Biochemist: The target is 2-hydroxy-6-oxohepta-2,4-dienoate hydrolase, TodF, from Archaeoglobaceae, possibly just one domain of it.

Its sequence: MHFDKKIGRVFARIYVERALIVCHGLPYEPGSVVEKSYIDLAGFFSKRGFPTLIFDFSGTGLSDGHFSLKAWVEDLLRIAENFEEVSILGYSMGGAVAVRAAAELRNLRKMVVVSSPCCLDMFTEQVLKLVYENARMKNTLKGIGSFESFKNLFLKEFTEIEPKNWIGDVGAEKLIVHGRLDEIVPFENGLTLYNLAREPKAFVEVEKGDHFLRQDNRVVELIAEWLDGKIKEKIIRI

The starting 76-residue minibinder: KKKKKKKKKEMKEKIERLLAIINSLLKKFYDNDDDDDDDKIKFYQVAIEIIEKALEGNFDEEELRQIIQFILYFLM

The predicted pose of the binder on its target:
Amino acid sequence: MHFDKKIGRVFARIYVERALIVCHGLPYEPGSVVEKSYIDLAGFFSKRGFPTLIFDFSGTGLSDGHFSLKAWVEDLLRIAENFEEVSILGYSMGGAVAVRAAAELRNLRKMVVVSSPCCLDMFTEQVLKLVYENARMKNTLKGIGSFESFKNLFLKEFTEIEPKNWIGDVGAEKLIVHGRLDEIVPFENGLTLYNLAREPKAFVEVEKGDHFLRQDNRVVELIAEWLDGKIKEKIIRI
Amino acid sequence: KKKKKKKKKEMKEKIERLLAIINSLLKKFYDNDDDDDDDKIKFYQVAIEIIEKALEGNFDEEELRQIIQFILYFLM
């Protein structure tokens, strides 16, 4: 497990055996999470002793390809196989992708899913239309074509990865985090994932949390403590 | 029952304020006459259509909350 980099004129190689892999959700703003919003998060976990990998899924940011949730699962599986051991932190759709990959991974130690959908039913035509038109307006999803093409692919591929059908196959330790005031992905999605998950599992209810818990320092600190084995409670309310 | 009625009134007022914001943004883009704004204009038109359906009572409360939050998030 190594990565090569030019640092100015110097060619260098770094060896990494373990990683915390952070999975982003559907990008609602242009640009790369690697260059922008996830840098501080990666810095936070790295300073806490978690070598941290942030990346753009296929069809987003600085990565190639067309948007496809099937491709997102494949991306995560390929990244994870480069390490002897991984933990995964997934936000929103990135958590749904993480659940599907986690059902297949053999080197997964811990998985955290935050504000993540459980189920197909929230992806109504109106929600998908708004997602589609925002992606066209801001150029956030590559190669999506017409709305009908986008909708048909999205519904087909999300049905195949639907977390309610896969979370029960995840043997790794799981933390499910959800805000009670999340109106993008309703709180009941987090409860459904927790209830369908097998042990070992824990749940964090964020009393006044919305969808954007990545920006909540209390939540990020709690996740780090849980990853470090410092939290033993199965149900936590903050 | 009074709690539910108060919630419905607050939601309608939130929708009406959101519609006003979107119409204001549309006027700004039309005044600028920027070709790169065509996809933004399309998004705002779609959002207006969905909001108008909501004002006609075409969605349940949970779907309506999700629609409002997606629109608010994408406008920011």
């Amino acid at each position: 497990m190594h990565f090569d980099k030019k640092i100015g004129r110097v060619f260098a190689r770094i060896y990494v055996e373990r990683a915390l892999i952070v999975c982003h959700g559907l990008p609602y703003e242009p640009g790369s999470v690697v260059e922008k919003s996830y840098i501080d998060l990666a810095g936070f976990f790295s300073k806490r002793g978690f070598p941290t990998l942030i990346f753009d899924f296929s069809g987003t940011g600085l990565s190639d390809g067309h948007f496809s949730l099937k491709a997102w699962v494949e991306d995560l599986l390929r990244i994870a196989e480069n390490f002897e051991e991984v933990s995964i932190l997934g936000y929103s759709m990135g958590g749904a992708v993480a659940v599907r990959a986690a059902a297949e991974l053999r080197n997964l130690r811990k998985m955290v899913v935050v504000s993540s959908p459980c189920c197909l039913d929230m992806f109504t035509e109106q929600v998908l239309k708004l997602v589609y038109e925002n992606a066209r307006m801001k150029n956030t999803l590559k190669g999506i074509g017409s709305f009908e093409s986008f909708k048909n692919l999205f519904l087909k591929e999300f049905t195949e990865i639907e977390p309610k059908n896969w979370i029960g196959d995840v043997g790794a330790e799981k933390l499910i985090v959800h805000g009670r005031l999340d109106e993008i992905v309703p709180f009941e999605n987090g409860l459904t994932l927790y209830n369908l998950a097998r042990e070992p599992k824990a749940f964090v209810e964020v009393e006044k949390g919305d969808h954007f818990l990545r920006q909540d320092n209390r939540v990020v600190e709690l996740i780090a403590e849980w990853l470090d084995g410092k939290i033993k409670e199965k149900i936590i309310r903050i | 029952k009074k709690k539910k009625k108060k919630k419905k009134k607050e939601m309608k007022e939130k929708i009406e304020r959101l519609l006003a914001i979107i119409n204001s943004l549309l006027k700004k883009f039309y005044d600028n006459d920027d070709d790169d704004d065509d996809d933004k204009i399309k998004f705002y038109q779609v959002a207006i259509e969905i909001i108008e359906k909501a004002l006609e009572g075409n969605f349940d409360e949970e779907e309506l909350r999700q629609i409002i939050q997606f629109i608010l998030y994408f406008l920011m």

Where do they meet?

Structural biologist: The binder's second and third helices lie against a largely helical stretch of the target, from Thr124 to Lys138, and nearby loops bearing Tyr28, Glu183, Ile184, Pro186 and Phe212. All structures and binding effects here are computed, not measured.

Biochemist: Each step mutates the best design so far, the parent. How would you describe the impact of Glu62→Phe/Ile71→Arg on binding?

Structural biologist: Strongly negative, the prediction says. Both sit in helix 3, Glu62 against the target's Pro186 and Ile71 against its Leu130. The variant has no reliable placement, so its contacts are unknown. Putting a charge beside that leucine may be costly, but the two mutations can't be separated.

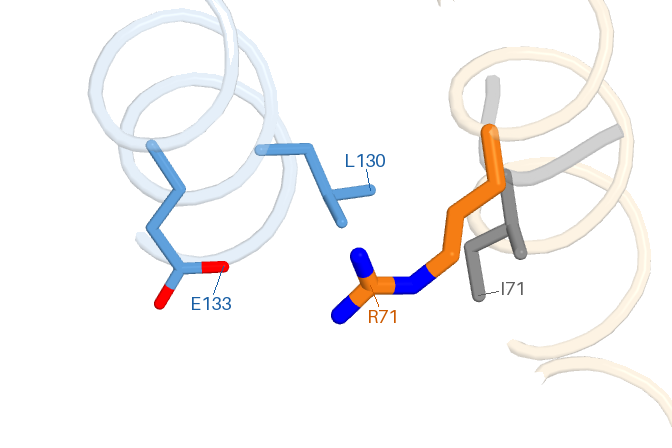
Ile71→Arg near the target's Leu130 and Glu133, with the old side chain gray, the new one orange and target residues blue. Throughout, dashed lines are the polar contacts of just the one model drawn; the description keeps to bonds found in a majority of the models.

Biochemist: If Phe59→Leu/Gln69→Leu were made, would binding suffer?

Structural biologist: Yes, it is predicted to suffer badly. The binder's loop residue Phe59 rests on the target's Gln126, and Gln69, in helix 3, on Glu183 and Ile184. With both leucines, no dependable complex emerges, and the old contacts don't reveal why.

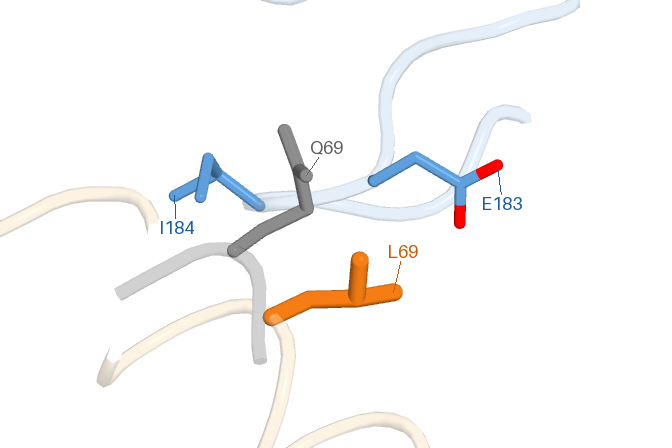
Gln69→Leu beside the target's Glu183 and Ile184.

Biochemist: Rate Phe43→Lys/Val46→Leu as positive, negative or null for affinity.

Structural biologist: Very negative, most likely. In helix 2, Phe43 spreads across the target's Leu130, Glu133, Asn134 and Met137, while Val46 meets Lys129 and Glu133. The variant's position is uncertain. Lysine probably replaces that broad nonpolar face poorly, though the larger leucine may contribute.

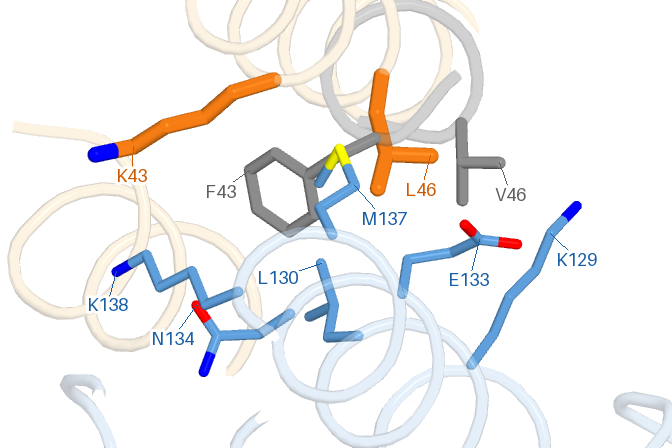
Phe43→Lys/Val46→Leu along the target's Lys129, Leu130, Glu133, Asn134 and Met137.

Biochemist: Is the Asn23→Lys/Tyr73→Met variant a stronger binder than the parent?

Structural biologist: Yes, it is modelled as far stronger, and becomes the parent. Tyr73, in helix 3, lies against the target's Tyr28 and Phe212; methionine keeps both and also reaches Ile184, although the binder's Phe59 leaves Gln126. A flexible nonpolar chain may fit between those rings better. Position 23, in helix 1, makes no lasting target contact either way, but an indirect contribution remains possible.

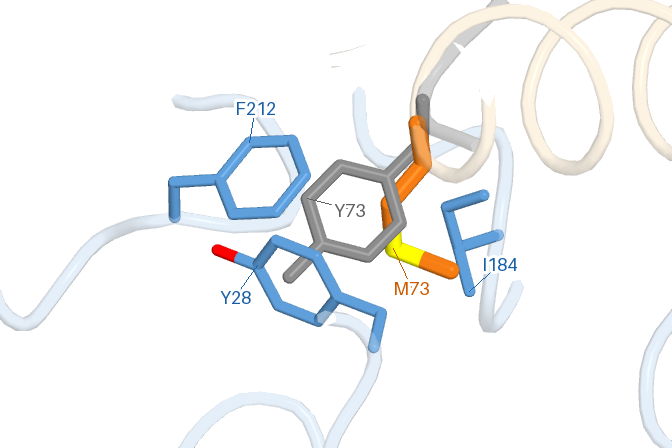
Tyr73→Met among the target's Tyr28, Ile184 and Phe212.

Biochemist: Is Arg65→Tyr/Gln66→His harmful or helpful?

Structural biologist: Harmful, by the prediction, so the parent stays. In helix 3, Tyr65 keeps arginine's contact with the target's Glu183 and adds a hydrogen bond. His66 preserves glutamine's bond to the Ile184 backbone, but trades Val127 for Met122 and Ile184. Elsewhere, the binder's Phe29 gains Met137, Phe70 gains Met122, and Gln69 loses Ile184. These contacts don't clearly explain the decline; losing a positive charge near Glu183 might.

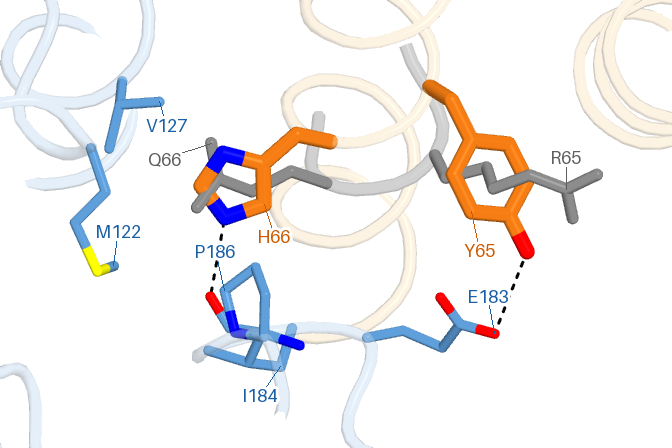
Arg65→Tyr/Gln66→His near the target's Met122, Val127, Glu183 and Ile184.

Biochemist: Tell me whether the Glu62→Tyr/Gln66→Val variant gains or loses affinity.

Structural biologist: It loses a great deal of predicted affinity, with no convincing binding arrangement. Tyrosine removes the like charge near the target's Glu188, but adds bulk. Valine can't supply Gln66's side-chain hydrogen bond to the Ile184 backbone, and it suits helices poorly. Either mutation could be responsible.

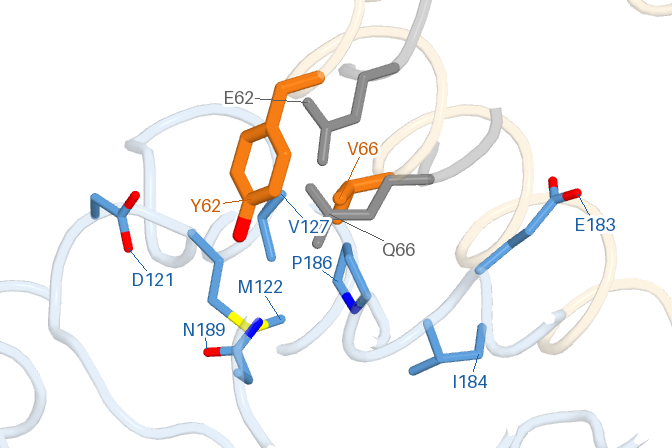
Glu62→Tyr/Gln66→Val near the target's Val127, Ile184 and Pro186.

Biochemist: What impact does Gln69→Trp/Phe74→Val have on binding?

Structural biologist: Most likely a severely negative one. Phe74, late in helix 3, nestles against the target's Tyr28, Leu130, Val131 and Asn134, and its backbone hydrogen-bonds to Lys138. The variant can't be placed with confidence. Valine presumably leaves much of that space empty, while tryptophan might crowd Glu183 and Ile184.

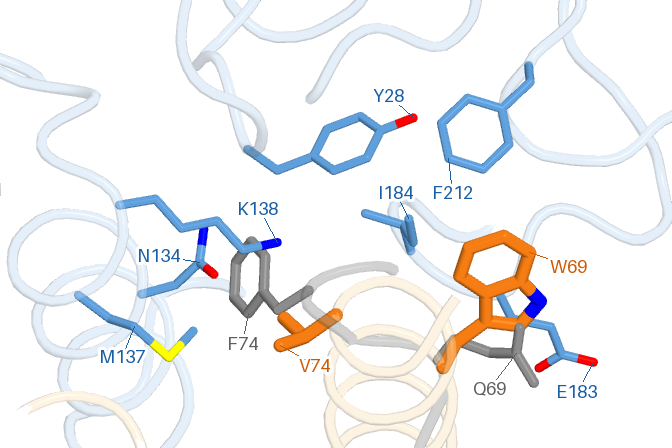
Gln69→Trp/Phe74→Val with the target's Tyr28, Asn134, Lys138, Glu183 and Ile184.

Biochemist: Would binding suffer with Tyr30→Lys/Lys42→Ser?

Structural biologist: No, it is expected to improve, and this becomes the parent. In helix 2, Lys42 simply leans on the target's Glu133, whereas serine hydrogen-bonds to it, and the binder's Phe59 returns to Gln126. A short hydroxyl may engage that carboxylate more neatly than a long, mobile lysine. Position 30, in helix 1, has no persistent target contact before or after, but its share can't be excluded.

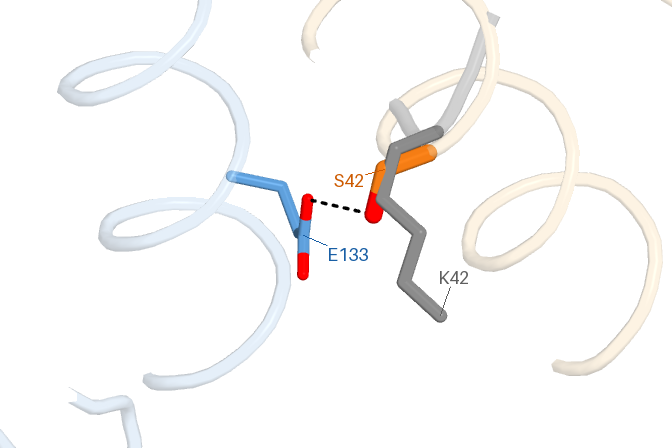
Lys42→Ser beside the target's Glu133.

Biochemist: Is Ser42→Glu/Ile67→Asp positive, negative or null for affinity?

Structural biologist: Sharply negative in the prediction, with no trustworthy pose. Glutamate replaces the hydrogen-bond donor facing the target's Glu133 with a like charge. Aspartate swaps the nonpolar helix 3 side chain resting on Gln126 for a short, charged one. Both are plausible liabilities.

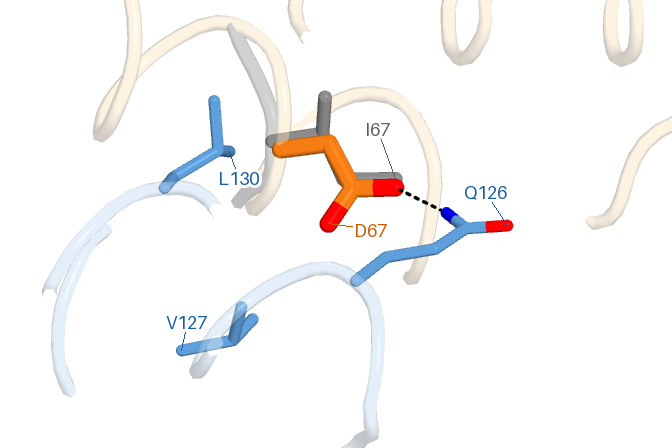
Ile67→Asp near the target's Gln126, Val127 and Leu130.

Biochemist: Does Lys40→Ile/Gln69→Ser make a stronger binder than the parent?

Structural biologist: No, the two are computed to be about equivalent, and the parent stays. Isoleucine, in helix 2, meets the target's Met137 as lysine does. Serine retains glutamine's hydrogen bond to Glu183 and its contact with Ile184. Neither position seems to need a long side chain.

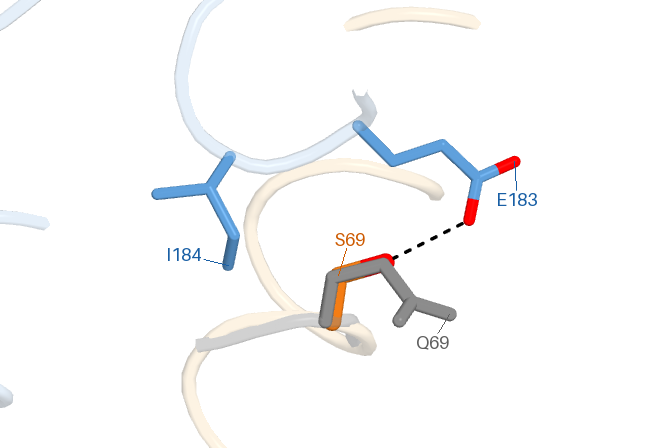
Gln69→Ser next to the target's Glu183 and Ile184.

Biochemist: Does Phe43→Leu/Met73→Asn harm or help?

Structural biologist: It is predicted to do great harm, leaving the binding geometry unresolved. Leucine offers less surface than phenylalanine to the target's Glu133, Asn134 and Met137. Asparagine brings a short polar amide where methionine meets Tyr28, Ile184 and Phe212. Nonpolar packing could suffer at both places.

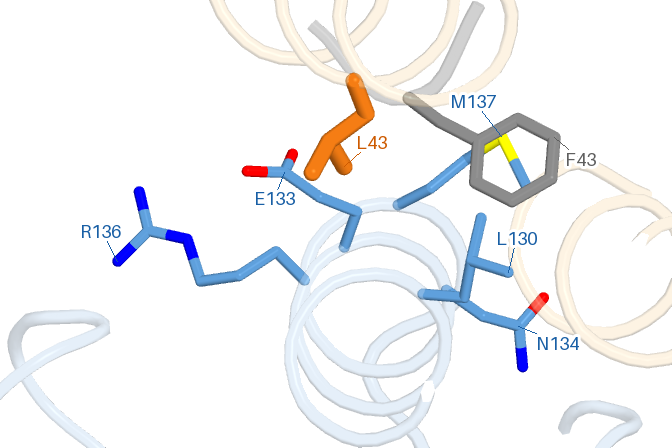
Phe43→Leu, with the variant laid onto the earlier design's pose, near the target's Glu133, Asn134 and Met137.

Biochemist: Does the Glu62→Gln/Ile67→Tyr variant gain or lose affinity?

Structural biologist: It gains predicted affinity and takes over as parent. Glutamine removes the like charge near the target's Glu188 and settles against Pro186. Tyrosine keeps isoleucine's contact with Gln126, adds Val127, and hydrogen-bonds to Thr124 and Gln126. Together these apparently outweigh the losses: the binder's Phe43 leaves Asn134, Phe70 leaves Val131, and Gln69 no longer hydrogen-bonds to Glu183. Neither mutation can take sole credit.

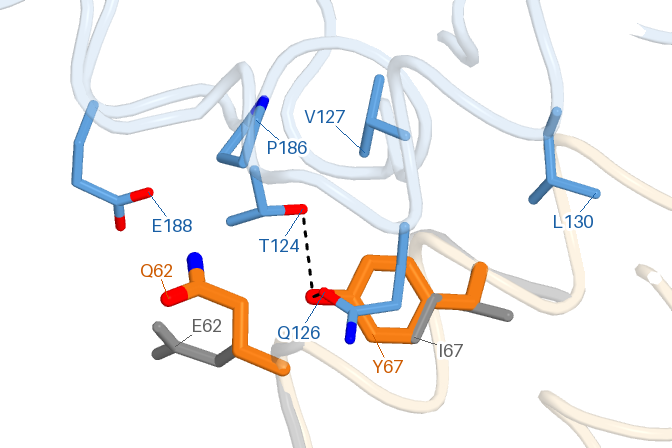
Glu62→Gln/Ile67→Tyr with the target's Thr124, Gln126, Val127, Pro186 and Glu188.

Biochemist: How would you describe the effect of Gln69→Leu/Leu72→Val?

Structural biologist: Negligible, most likely, so neither is kept. Leu69 lies on the target's Glu183 and Ile184 as glutamine does, and its helix 3 neighbour at 72 has no regular target contact in either form. Leucine is therefore tolerated at 69 here, suggesting that the earlier loss involves Phe59→Leu or that different parent.

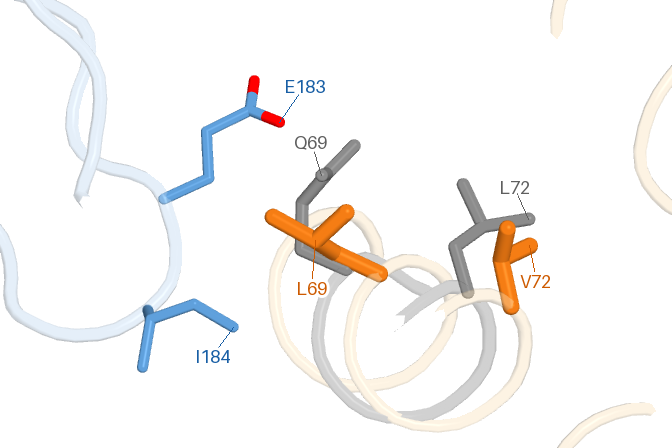
Gln69→Leu/Leu72→Val near the target's Glu183 and Ile184.

Biochemist: If Arg65→Tyr/Met73→Ala were made, would binding suffer?

Structural biologist: Yes, heavily, according to the prediction, and no clear pose remains. Alanine is probably too short to span the target's Tyr28, Ile184 and Phe212 as methionine does. Tyrosine also removes the positive charge beside Glu183 again, so the blame may be shared.

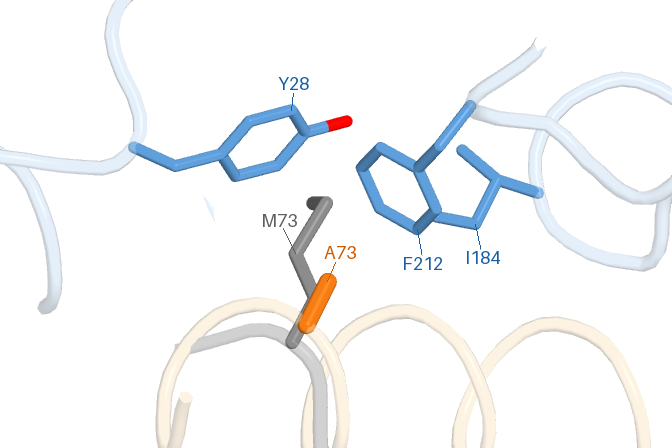
Met73→Ala facing the target's Tyr28, Ile184 and Phe212.

Biochemist: Rate Asp39→Tyr/Gln69→Ala for affinity.

Structural biologist: Null, most likely, and the parent stands. In helix 2, tyrosine exchanges aspartate's salt bridge with the target's Arg136 for a hydrogen bond, still touching Arg136 and Met137. Even alanine at 69 reaches Glu183 and Ile184. The binder's Arg65 gains a salt bridge to Glu183 and Phe70 regains Val131, so gains and losses may cancel.

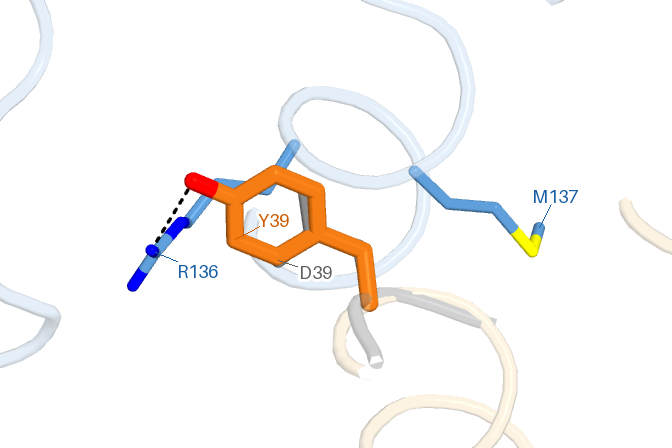
Asp39→Tyr beside the target's Arg136 and Met137.

Biochemist: Is the Met73→Val/Phe74→Lys variant stronger than the parent?

Structural biologist: No, it is modelled as far weaker, without a credible bound position. Both original side chains meet the target's Tyr28. Valine lacks methionine's reach, and lysine puts a charge where a ring lies against Leu130 and Val131, with Lys138 nearby. The pair plausibly dismantles one shared hydrophobic patch.

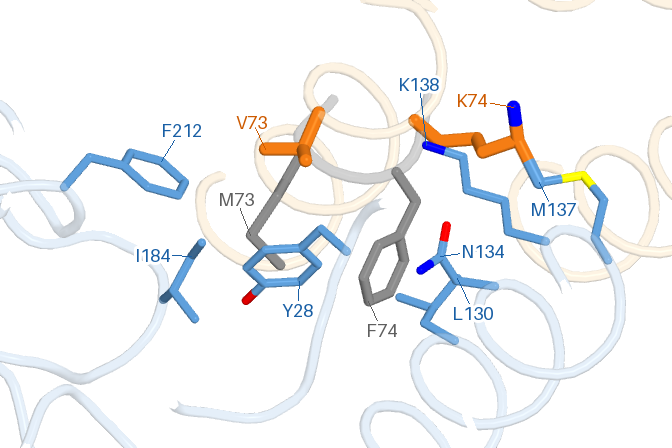
Met73→Val/Phe74→Lys among the target's Tyr28, Leu130, Lys138, Ile184 and Phe212.

Biochemist: Is Phe59→Tyr/Phe70→Tyr harmful or helpful?

Structural biologist: Neither, the prediction suggests, so the parent is retained. Tyr59 stays on the target's Gln126. Tyr70, in helix 3, keeps Val127 and Ile184, adds Val131, and hydrogen-bonds to the Ile184 backbone. That bond may only repay the cost of taking a hydroxyl out of water.

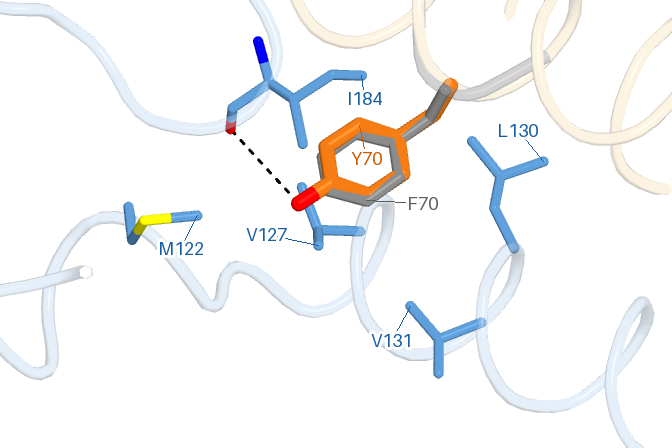
Phe70→Tyr near the target's Val127, Val131 and Ile184.

Biochemist: Tell me whether Phe43→Val/Arg65→Glu gains or loses affinity.

Structural biologist: Predicted affinity falls steeply, and the variant has no well-defined placement. Valine likely covers less of the target's Glu133 and Met137 than the ring does, while glutamate sets a negative charge against Glu183. Their separate effects are unknown.

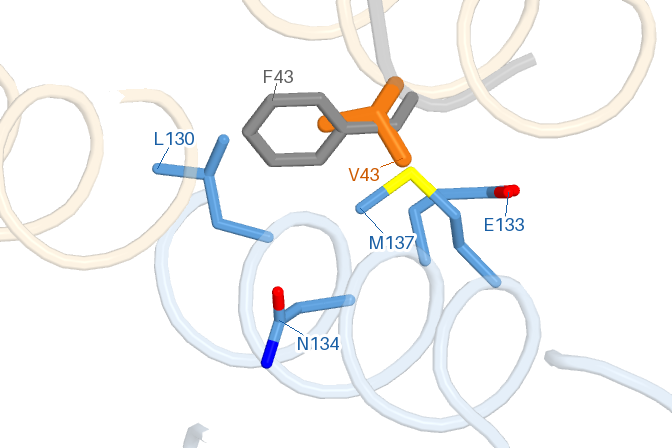
Phe43→Val near the target's Leu130, Glu133, Asn134 and Met137.

Biochemist: Which design is best overall?

Structural biologist: The one carrying Asn23→Lys/Tyr30→Lys/Lys42→Ser/Glu62→Gln/Ile67→Tyr/Tyr73→Met. It is predicted to bind far better than the start, with a confidently modelled interface.

Its sequence: KKKKKKKKKEMKEKIERLLAIIKSLLKKFKDNDDDDDDDKISFYQVAIEIIEKALEGNFDEQELRQYIQFILMFLM

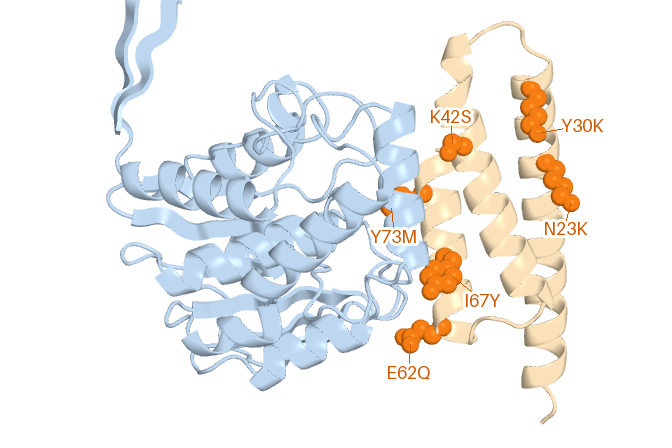
The whole final complex, with the target pale blue, the binder pale orange and side chains that differ from the start as orange spheres.

Biochemist: What does this target want from a binder?

Structural biologist: The mutations come in pairs, so single-position preferences are inferences. The predictions favor a substantial nonpolar face: the binder's Phe43 on the target's Met137, Ile71 on Leu130, Phe74 against Tyr28, Leu130 and Val131, and a long, flexible Met73 among Tyr28, Ile184 and Phe212. Position 70 accepts phenylalanine or tyrosine.

Around that face they favor matched polar groups: the binder's Ser42 for the target's Glu133, Tyr67 for Thr124 and Gln126, Gln66 for the Ile184 backbone, Arg65 near Glu183, and a neutral Gln62 near Glu188. Binder positions 39 and 40 show some latitude, and 69 accepts serine, alanine or leucine.

They argue against shrinking the binder's side chains at 43, 73 or 74, putting charges at 43, 71 or 74, placing acids at 42, 65 or 67, and adding bulky rings at 62.